# Interface edits in a minibinder against a Bacteroidota peroxiredoxin

The starting design was an 89-residue helical minibinder, modelled against a thioredoxin-dependent peroxiredoxin from Bacteroidota.

Target sequence: MNIKVGEKLPEFELPNEKEEFVSNNSLLGSKYVLFFYPKDDSPGCTKEACSIRDNFRDIKKRGYKIFGVSPDKSKKHQKFIDKYEFQYSLLADTEKKMIMDFGLWGPKKFMGREITGVYRTTVIVDENGVVSSIIKKVVTKSHGEQILAELDAIEADSASVS

Starting design: DENEAFAAGLSPEERRRARREARRLAREVIRELRSSDYPDGDDPLDLLAENIPQYGVSPFFRYMALFLRPHISAEDRRKIEAAIEANAR

Predicted structure:
Amino acid sequence: MNIKVGEKLPEFELPNEKEEFVSNNSLLGSKYVLFFYPKDDSPGCTKEACSIRDNFRDIKKRGYKIFGVSPDKSKKHQKFIDKYEFQYSLLADTEKKMIMDFGLWGPKKFMGREITGVYRTTVIVDENGVVSSIIKKVVTKSHGEQILAELDAIEADSASVS
Amino acid sequence: DENEAFAAGLSPEERRRARREARRLAREVIRELRSSDYPDGDDPLDLLAENIPQYGVSPFFRYMALFLRPHISAEDRRKIEAAIEANAR
């Protein structure tokens, strides 16, 4: 993994589901959540994305934008959004450049077999493009609640420092 | 019979091997789903669906789907079966 809390993210620029480009630079001044997942409309990815959808209002009230990231194309992302009525955008990393630059592509175990794929990971980023937190152990069906708990921890740390 | 129509073209040895391996691994997937504890942070159904393209069309994945059927939701079953069908083309 090539990302660390307290450091700036590697540069990225990717189209969303409408083929509009989103980048580090375009997001400066905004807090945001990036959630990396392997594939649109798979069982676990659907649970994860729907959990985030169900908690979207509360995350937005904390001042955070939300972006999902997977290797799926923009057109497939739009279908996924339409099917489950997501209120947030999905970024198309079709070449896996962002995923690989972040160190989120590599070997995994599946039932005693070695496979290769995307490491399911959520990254919380502040207004200056600096990593506030990383969630490595994603619980798909309650991931929206996981994110909210992590936001609470970030705010508590900020209060204790000041 | 109906449940294994996809295996009709397999030799008896190929069928036995694929069935045995798929049953063993399906038991592990069911165990992880019941515990909701995913050691590598991945939903095992996603890992199954994601890896079908890596292995191509295989009786192993069809047997996995067959054995998982009573233990997963109809929606999840449809997604697994759709992934198998998409890679059979």

The binder's third helix spanned two target patches, one around Pro43 and Gly44 and another running from Lys108 to Ile115. Helix 2 lay against target Met111, and helix 5 reached target Asp41, Pro43 and Tyr84.

All structures and outcomes here were computed, and none was measured in an assay. Each candidate was built on and compared with the template, meaning the best design up to that point. Residues belong to the binder unless marked as the target's.

## Leu25→Glu/Asp42→Trp/Asp46→Ser

Predicted binding strength for Leu25→Glu/Asp42→Trp/Asp46→Ser was lower than for the starting design, which remained the template. Leu25 had touched target Met111, and Asp42 had paired with target Lys108. Asp46 had formed a salt bridge with target Arg120 and hydrogen bonds to target Ser42 and the Gly44 and Cys45 backbone. The candidate could not be placed reliably. Removing these carboxylates may have been costly, but no single edit could be blamed.

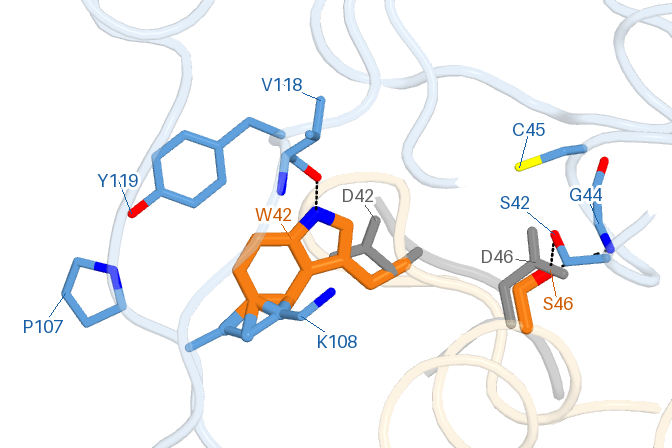
Asp46→Ser and Asp42→Trp, with old side chains gray, new ones orange and target residues blue, including Ser42, Gly44, Cys45 and Lys108. Throughout, dashed lines are the polar contacts of just the one model drawn; the discussion ignores those that don't recur across predictions.

## Leu25→Asp

Leu25→Asp was a large predicted gain for binding and was carried forward. This helix 2 position touched target Met111 both before and after. Elsewhere, Asp40 gained contact with target Lys109 and a hydrogen bond to the target Met111 backbone, Asp42 reached target Arg120, and Asp37 lost its salt bridge to target Lys137. The benefit may therefore have come indirectly, from a resettling of this acidic loop.

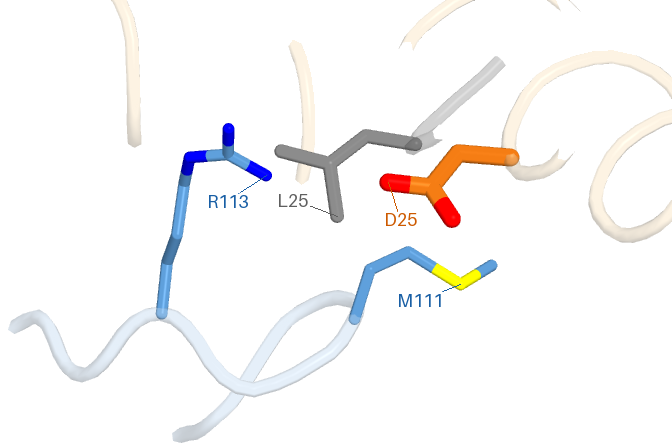
Leu25→Asp with target Met111 and Arg113.

## Pro44→Ile

The modelled interface after Pro44→Ile was far less stable, and the edit was dropped. Proline, early in helix 3, had only grazed target Phe110, whereas isoleucine rested on target Met111. Asp40 lost its new contacts, and Asp42 its salt bridge to target Lys108, suggesting that proline's rigidity had helped position the preceding loop.

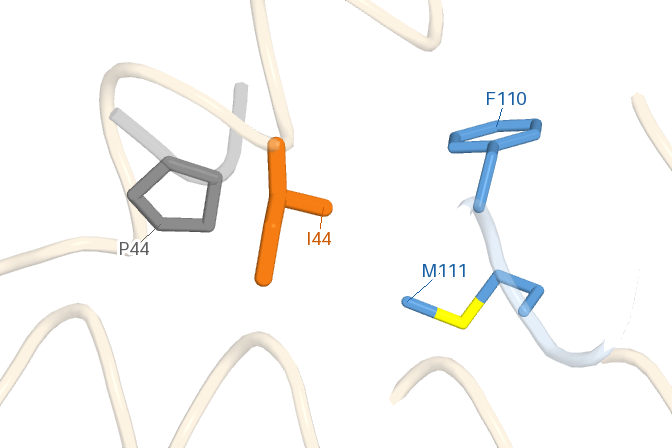
Pro44→Ile with target Phe110 and Met111.

## Glu32→Gln

Glu32→Gln seemed to do little to predicted binding, so the template stood. Both side chains merely brushed target Met111 from helix 2, consistent with a peripheral site where charge mattered little.

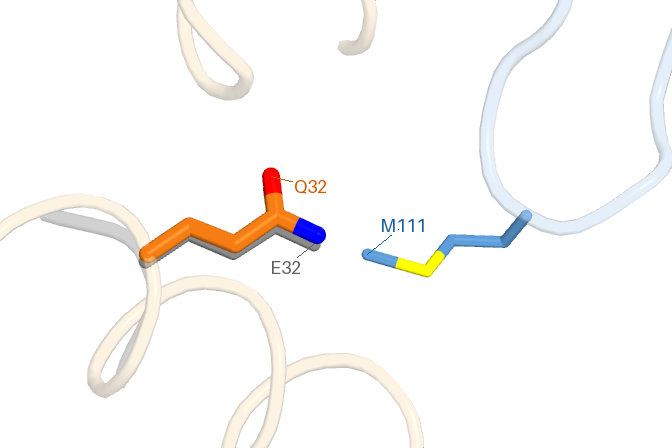
Glu32→Gln with target Met111.

## Asn51→Tyr

Against the template, Asn51→Tyr was predicted to leave binding about unchanged, and it was not adopted. Tyrosine kept this helix 3 position's contacts with target Phe110 and Ile115, and added packing and a hydrogen bond with target Arg113. Tyr55, however, lost its packing against target Arg113 and Ile115, so one ring may simply have taken over from another.

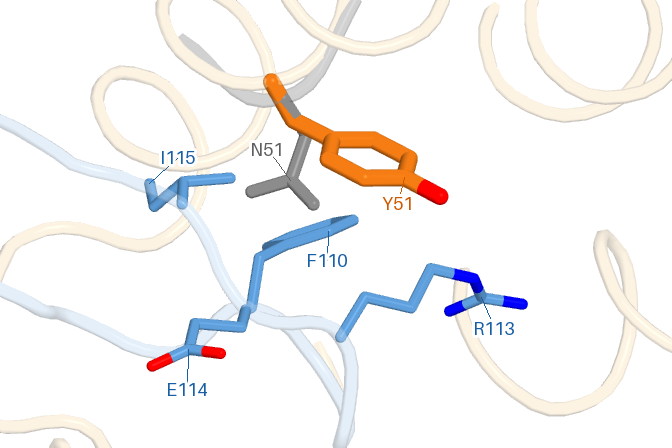
Asn51→Tyr with target Phe110, Arg113, Glu114 and Ile115.

## Asn51→Tyr/Phe60→Glu/Met64→Leu

Following Asn51→Tyr/Phe60→Glu/Met64→Leu, the binder was expected to bind about as tightly as the template, which was retained. Tyr51 again engaged target Arg113 and also reached target Met111. In helix 4, position 60 lost contact with target Arg113, and position 64 shifted from target Phe110 to Met111. Asp40 also lost its contacts. Gains and losses may have cancelled.

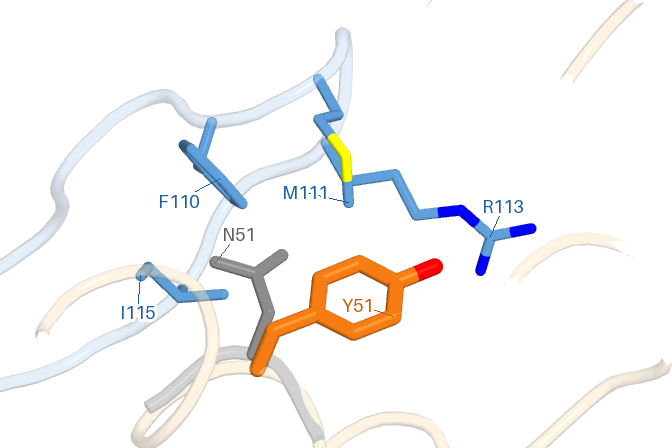
Asn51→Tyr in the combined candidate, with target Phe110, Met111, Arg113 and Ile115.

## Tyr55→Phe

Computed binding strength for Tyr55→Phe was far lower than for the template, and the edit was set aside. The helix 3 ring still lay against target Arg113 and Ile115, but without its hydroxyl it could not hydrogen-bond to the target Glu114 backbone. Asp40 also lost its contacts, and Asp42 its packing against target Arg120, so the cost in this template may have extended beyond the missing bond.

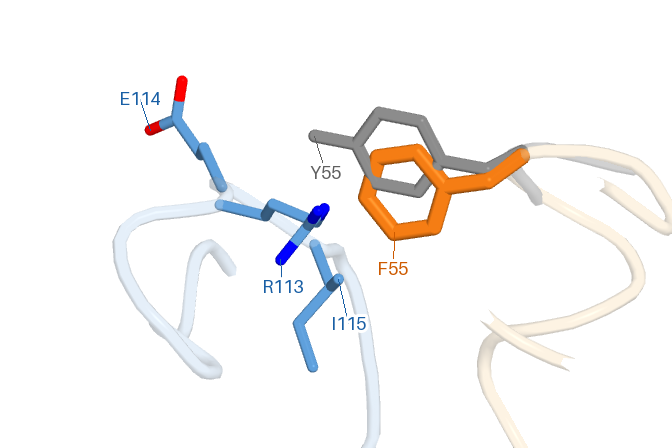
Tyr55→Phe with target Arg113, Glu114 and Ile115.

## Asn51→Leu

Asn51→Leu was essentially neutral for predicted binding and was not kept. Like tyrosine, leucine added target Arg113 to the existing contacts with target Phe110 and Ile115, while Tyr55 lost packing. This again suggested a trade between neighbours sharing one surface.

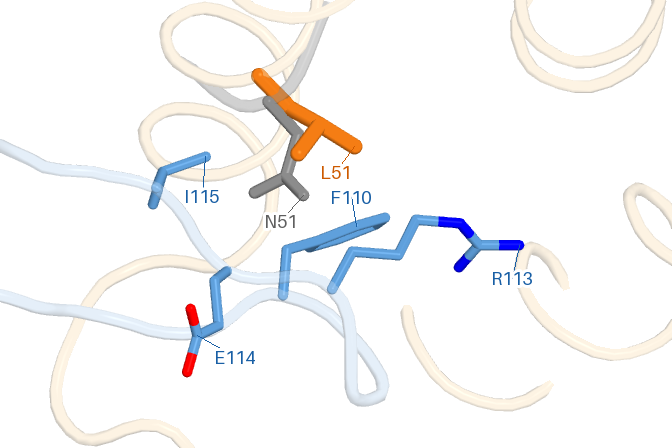
Asn51→Leu with target Phe110, Arg113, Glu114 and Ile115.

## Asp40→Tyr

The interface after Asp40→Tyr was predicted to be much less stable, leaving the template in place. Aspartate had touched target Lys109 and hydrogen-bonded to the target Met111 backbone, whereas tyrosine only skimmed target Arg120 and Lys136. A short carboxylate probably suited this lysine-rich edge better than a bulky ring.

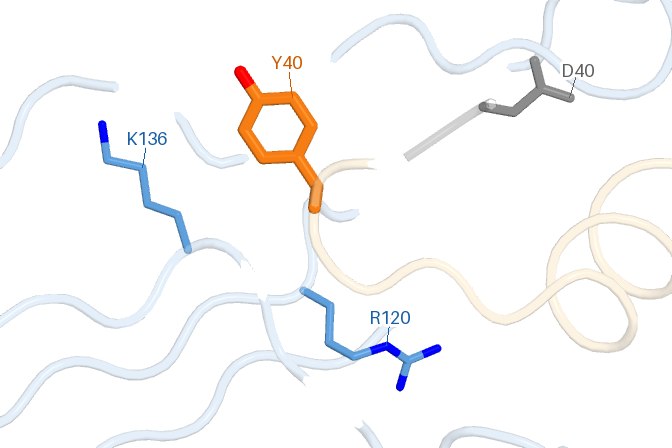
Asp40→Tyr with target Arg120 and Lys136, the old binder superimposed on the new pose.

## Leu47→Tyr

Leu47→Tyr seemed to hurt predicted binding severely and was discarded. Leucine had nestled against target Lys108 and Phe110 from helix 3, and the candidate had no dependable binding pose. The larger, more polar side chain may not have fitted there.

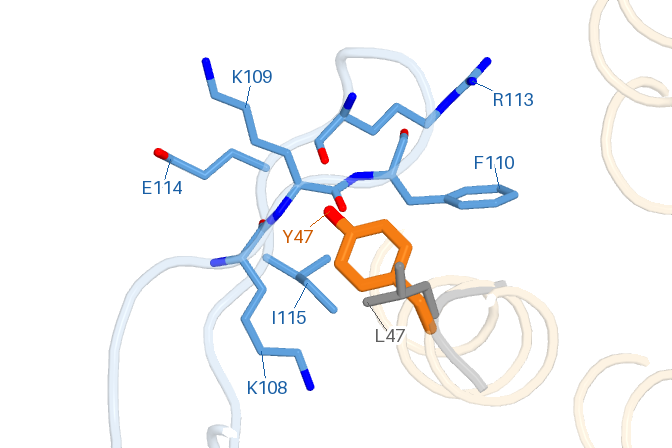
Leu47→Tyr overlaid on the earlier design's pose, with target residues including Lys108, Phe110 and Ile115.

## Val29→Tyr

Against the template, Val29→Tyr was predicted to make a far poorer binder, and it was not retained. Valine in helix 2 had packed against target Phe110. Crowding by tyrosine was a plausible cause, although the candidate's placement was too uncertain to show it.

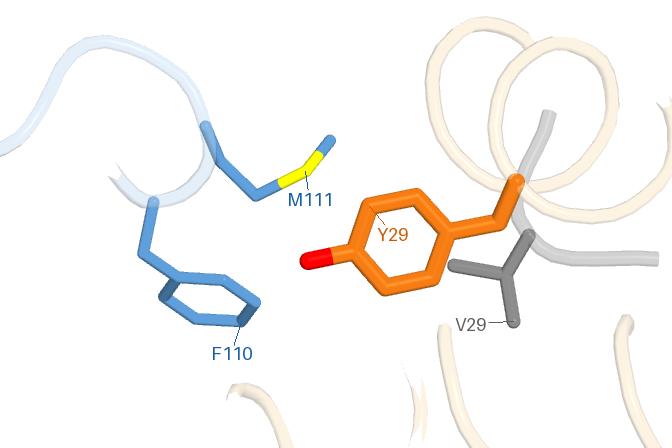
Val29→Tyr with target Phe110 and Met111.

## Ala49→Ile

Following Ala49→Ile, the binder was expected to bind more tightly, and it became the template. Alanine had made no consistent contact, whereas isoleucine reached from helix 3 to target Lys39 and Pro43. The added nonpolar packing apparently outweighed losses elsewhere, including the salt bridge between Asp76 and target Lys47.

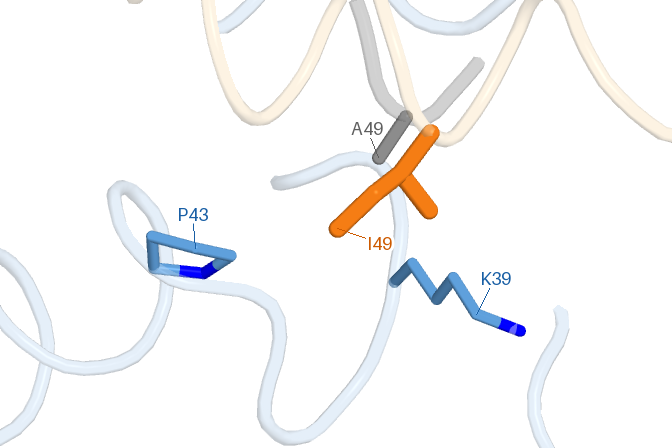
Ala49→Ile with target Lys39 and Pro43.

## Glu32→Gln/Asn51→Tyr/Phe61→Val

Predicted binding strength for Glu32→Gln/Asn51→Tyr/Phe61→Val was higher than for the template, and all three edits were carried forward. Position 32 still only grazed target Met111, Tyr51 added packing against target Arg113, and position 61 in helix 4 made no lasting contact in either form. Elsewhere, Val29 reached target Met111 and Ile49 reached target Ser42, while Asp42 and Leu47 lost interactions with target Lys108. The first two edits had each been neutral on an earlier template and the third was never tried alone, so none could take the credit.

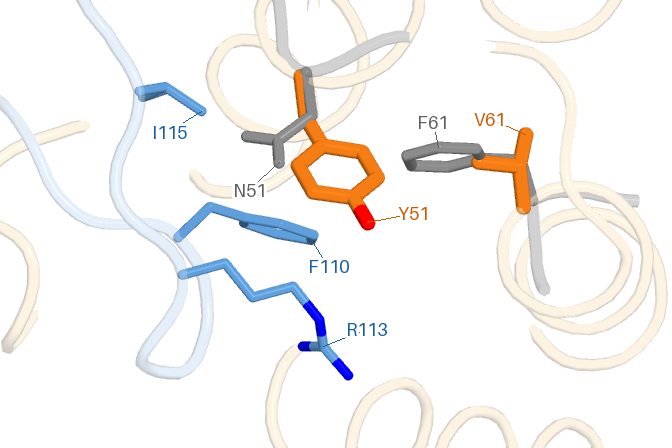
Asn51→Tyr and Phe61→Val with target Phe110, Arg113 and Ile115.

## Tyr55→Phe alongside Tyr51

The modelled interface after Tyr55→Phe was about as stable as before, and the template kept its tyrosine. Phenylalanine still touched target Ile115 but lost both packing and the backbone hydrogen bond with target Glu114. Tyr51 may have cushioned an edit that had earlier been costly, though the two templates also differed elsewhere.

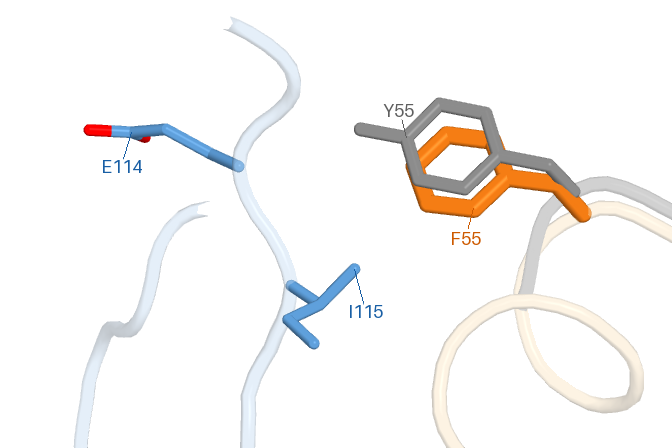
Tyr55→Phe with target Glu114 and Ile115.

## Lys79→Gln

Lys79→Gln seemed to make little difference to predicted binding and was not adopted. From helix 5, lysine had formed a salt bridge with target Asp41, touched target Ser42 and Pro43, and hydrogen-bonded to target Thr46 and Tyr84. Glutamine engaged only target Asp41, through packing and a hydrogen bond. A new salt bridge from Glu75 to target Lys83 may have compensated.

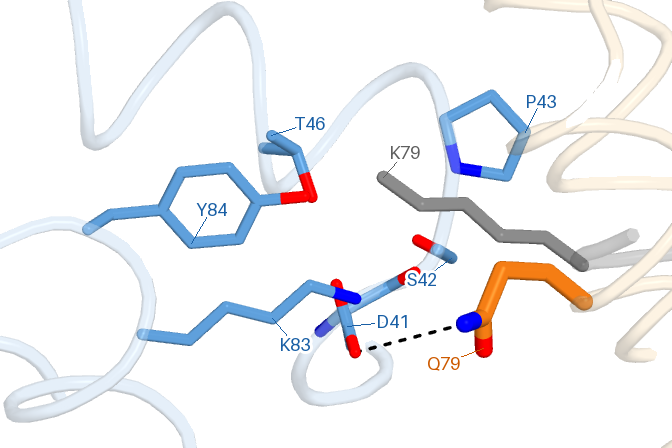
Lys79→Gln with target Asp41, Ser42, Pro43, Thr46, Lys83 and Tyr84.

## Leu48→Pro

Against the template, Leu48→Pro was predicted to give a much poorer binder, and it was dropped. Leucine had rested on target Phe110, and no reliable pose emerged with proline. Proline is smaller and lacks a backbone amide hydrogen, so it probably both removed packing and distorted helix 3.

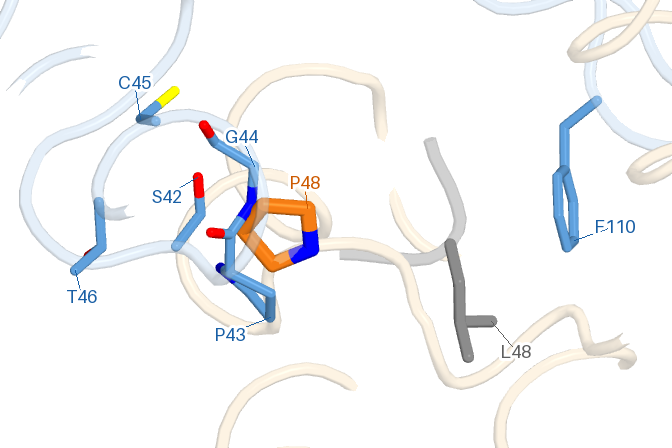
Leu48→Pro overlaid on the earlier design's pose, with target Ser42 through Thr46 and Phe110.

## The final design and what the target favored

The best design carried Leu25→Asp/Glu32→Gln/Ala49→Ile/Asn51→Tyr/Phe61→Val. Its interface was modelled with confidence, and it was predicted to bind far better than the starting design.

Final sequence: DENEAFAAGLSPEERRRARREARRDAREVIRQLRSSDYPDGDDPLDLLIEYIPQYGVSPFVRYMALFLRPHISAEDRRKIEAAIEANAR

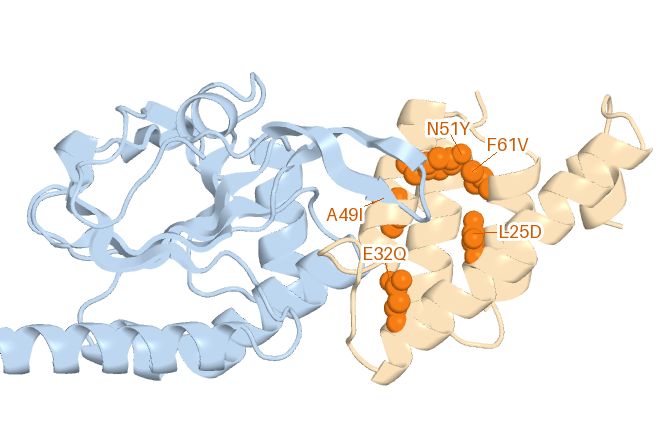
The final complex, with the target pale blue, the binder pale orange and side chains that differ from the start as orange spheres.

The predictions favored aliphatic side chains at the centre of the interface: Val29, Leu47 and Leu48 against target Phe110, and Ile49 against target Lys39 and Pro43. Around these they favored short acidic residues, with Asp25 ultimately pairing with target Arg113 and Asp40 holding the target Met111 backbone. Asp42, Asp43 and Asp46 met target Arg120 or Lys47, although none was edited alone.

Position 51 accepted asparagine, leucine or tyrosine, and positions 32 and 79 tolerated glutamine. Tyrosine was the safer choice at position 55, since its hydroxyl was dispensable in only one of two templates. The predictions argued against tyrosine at positions 29, 40 and 47, isoleucine in place of Pro44, and proline deeper in helix 3 at position 48.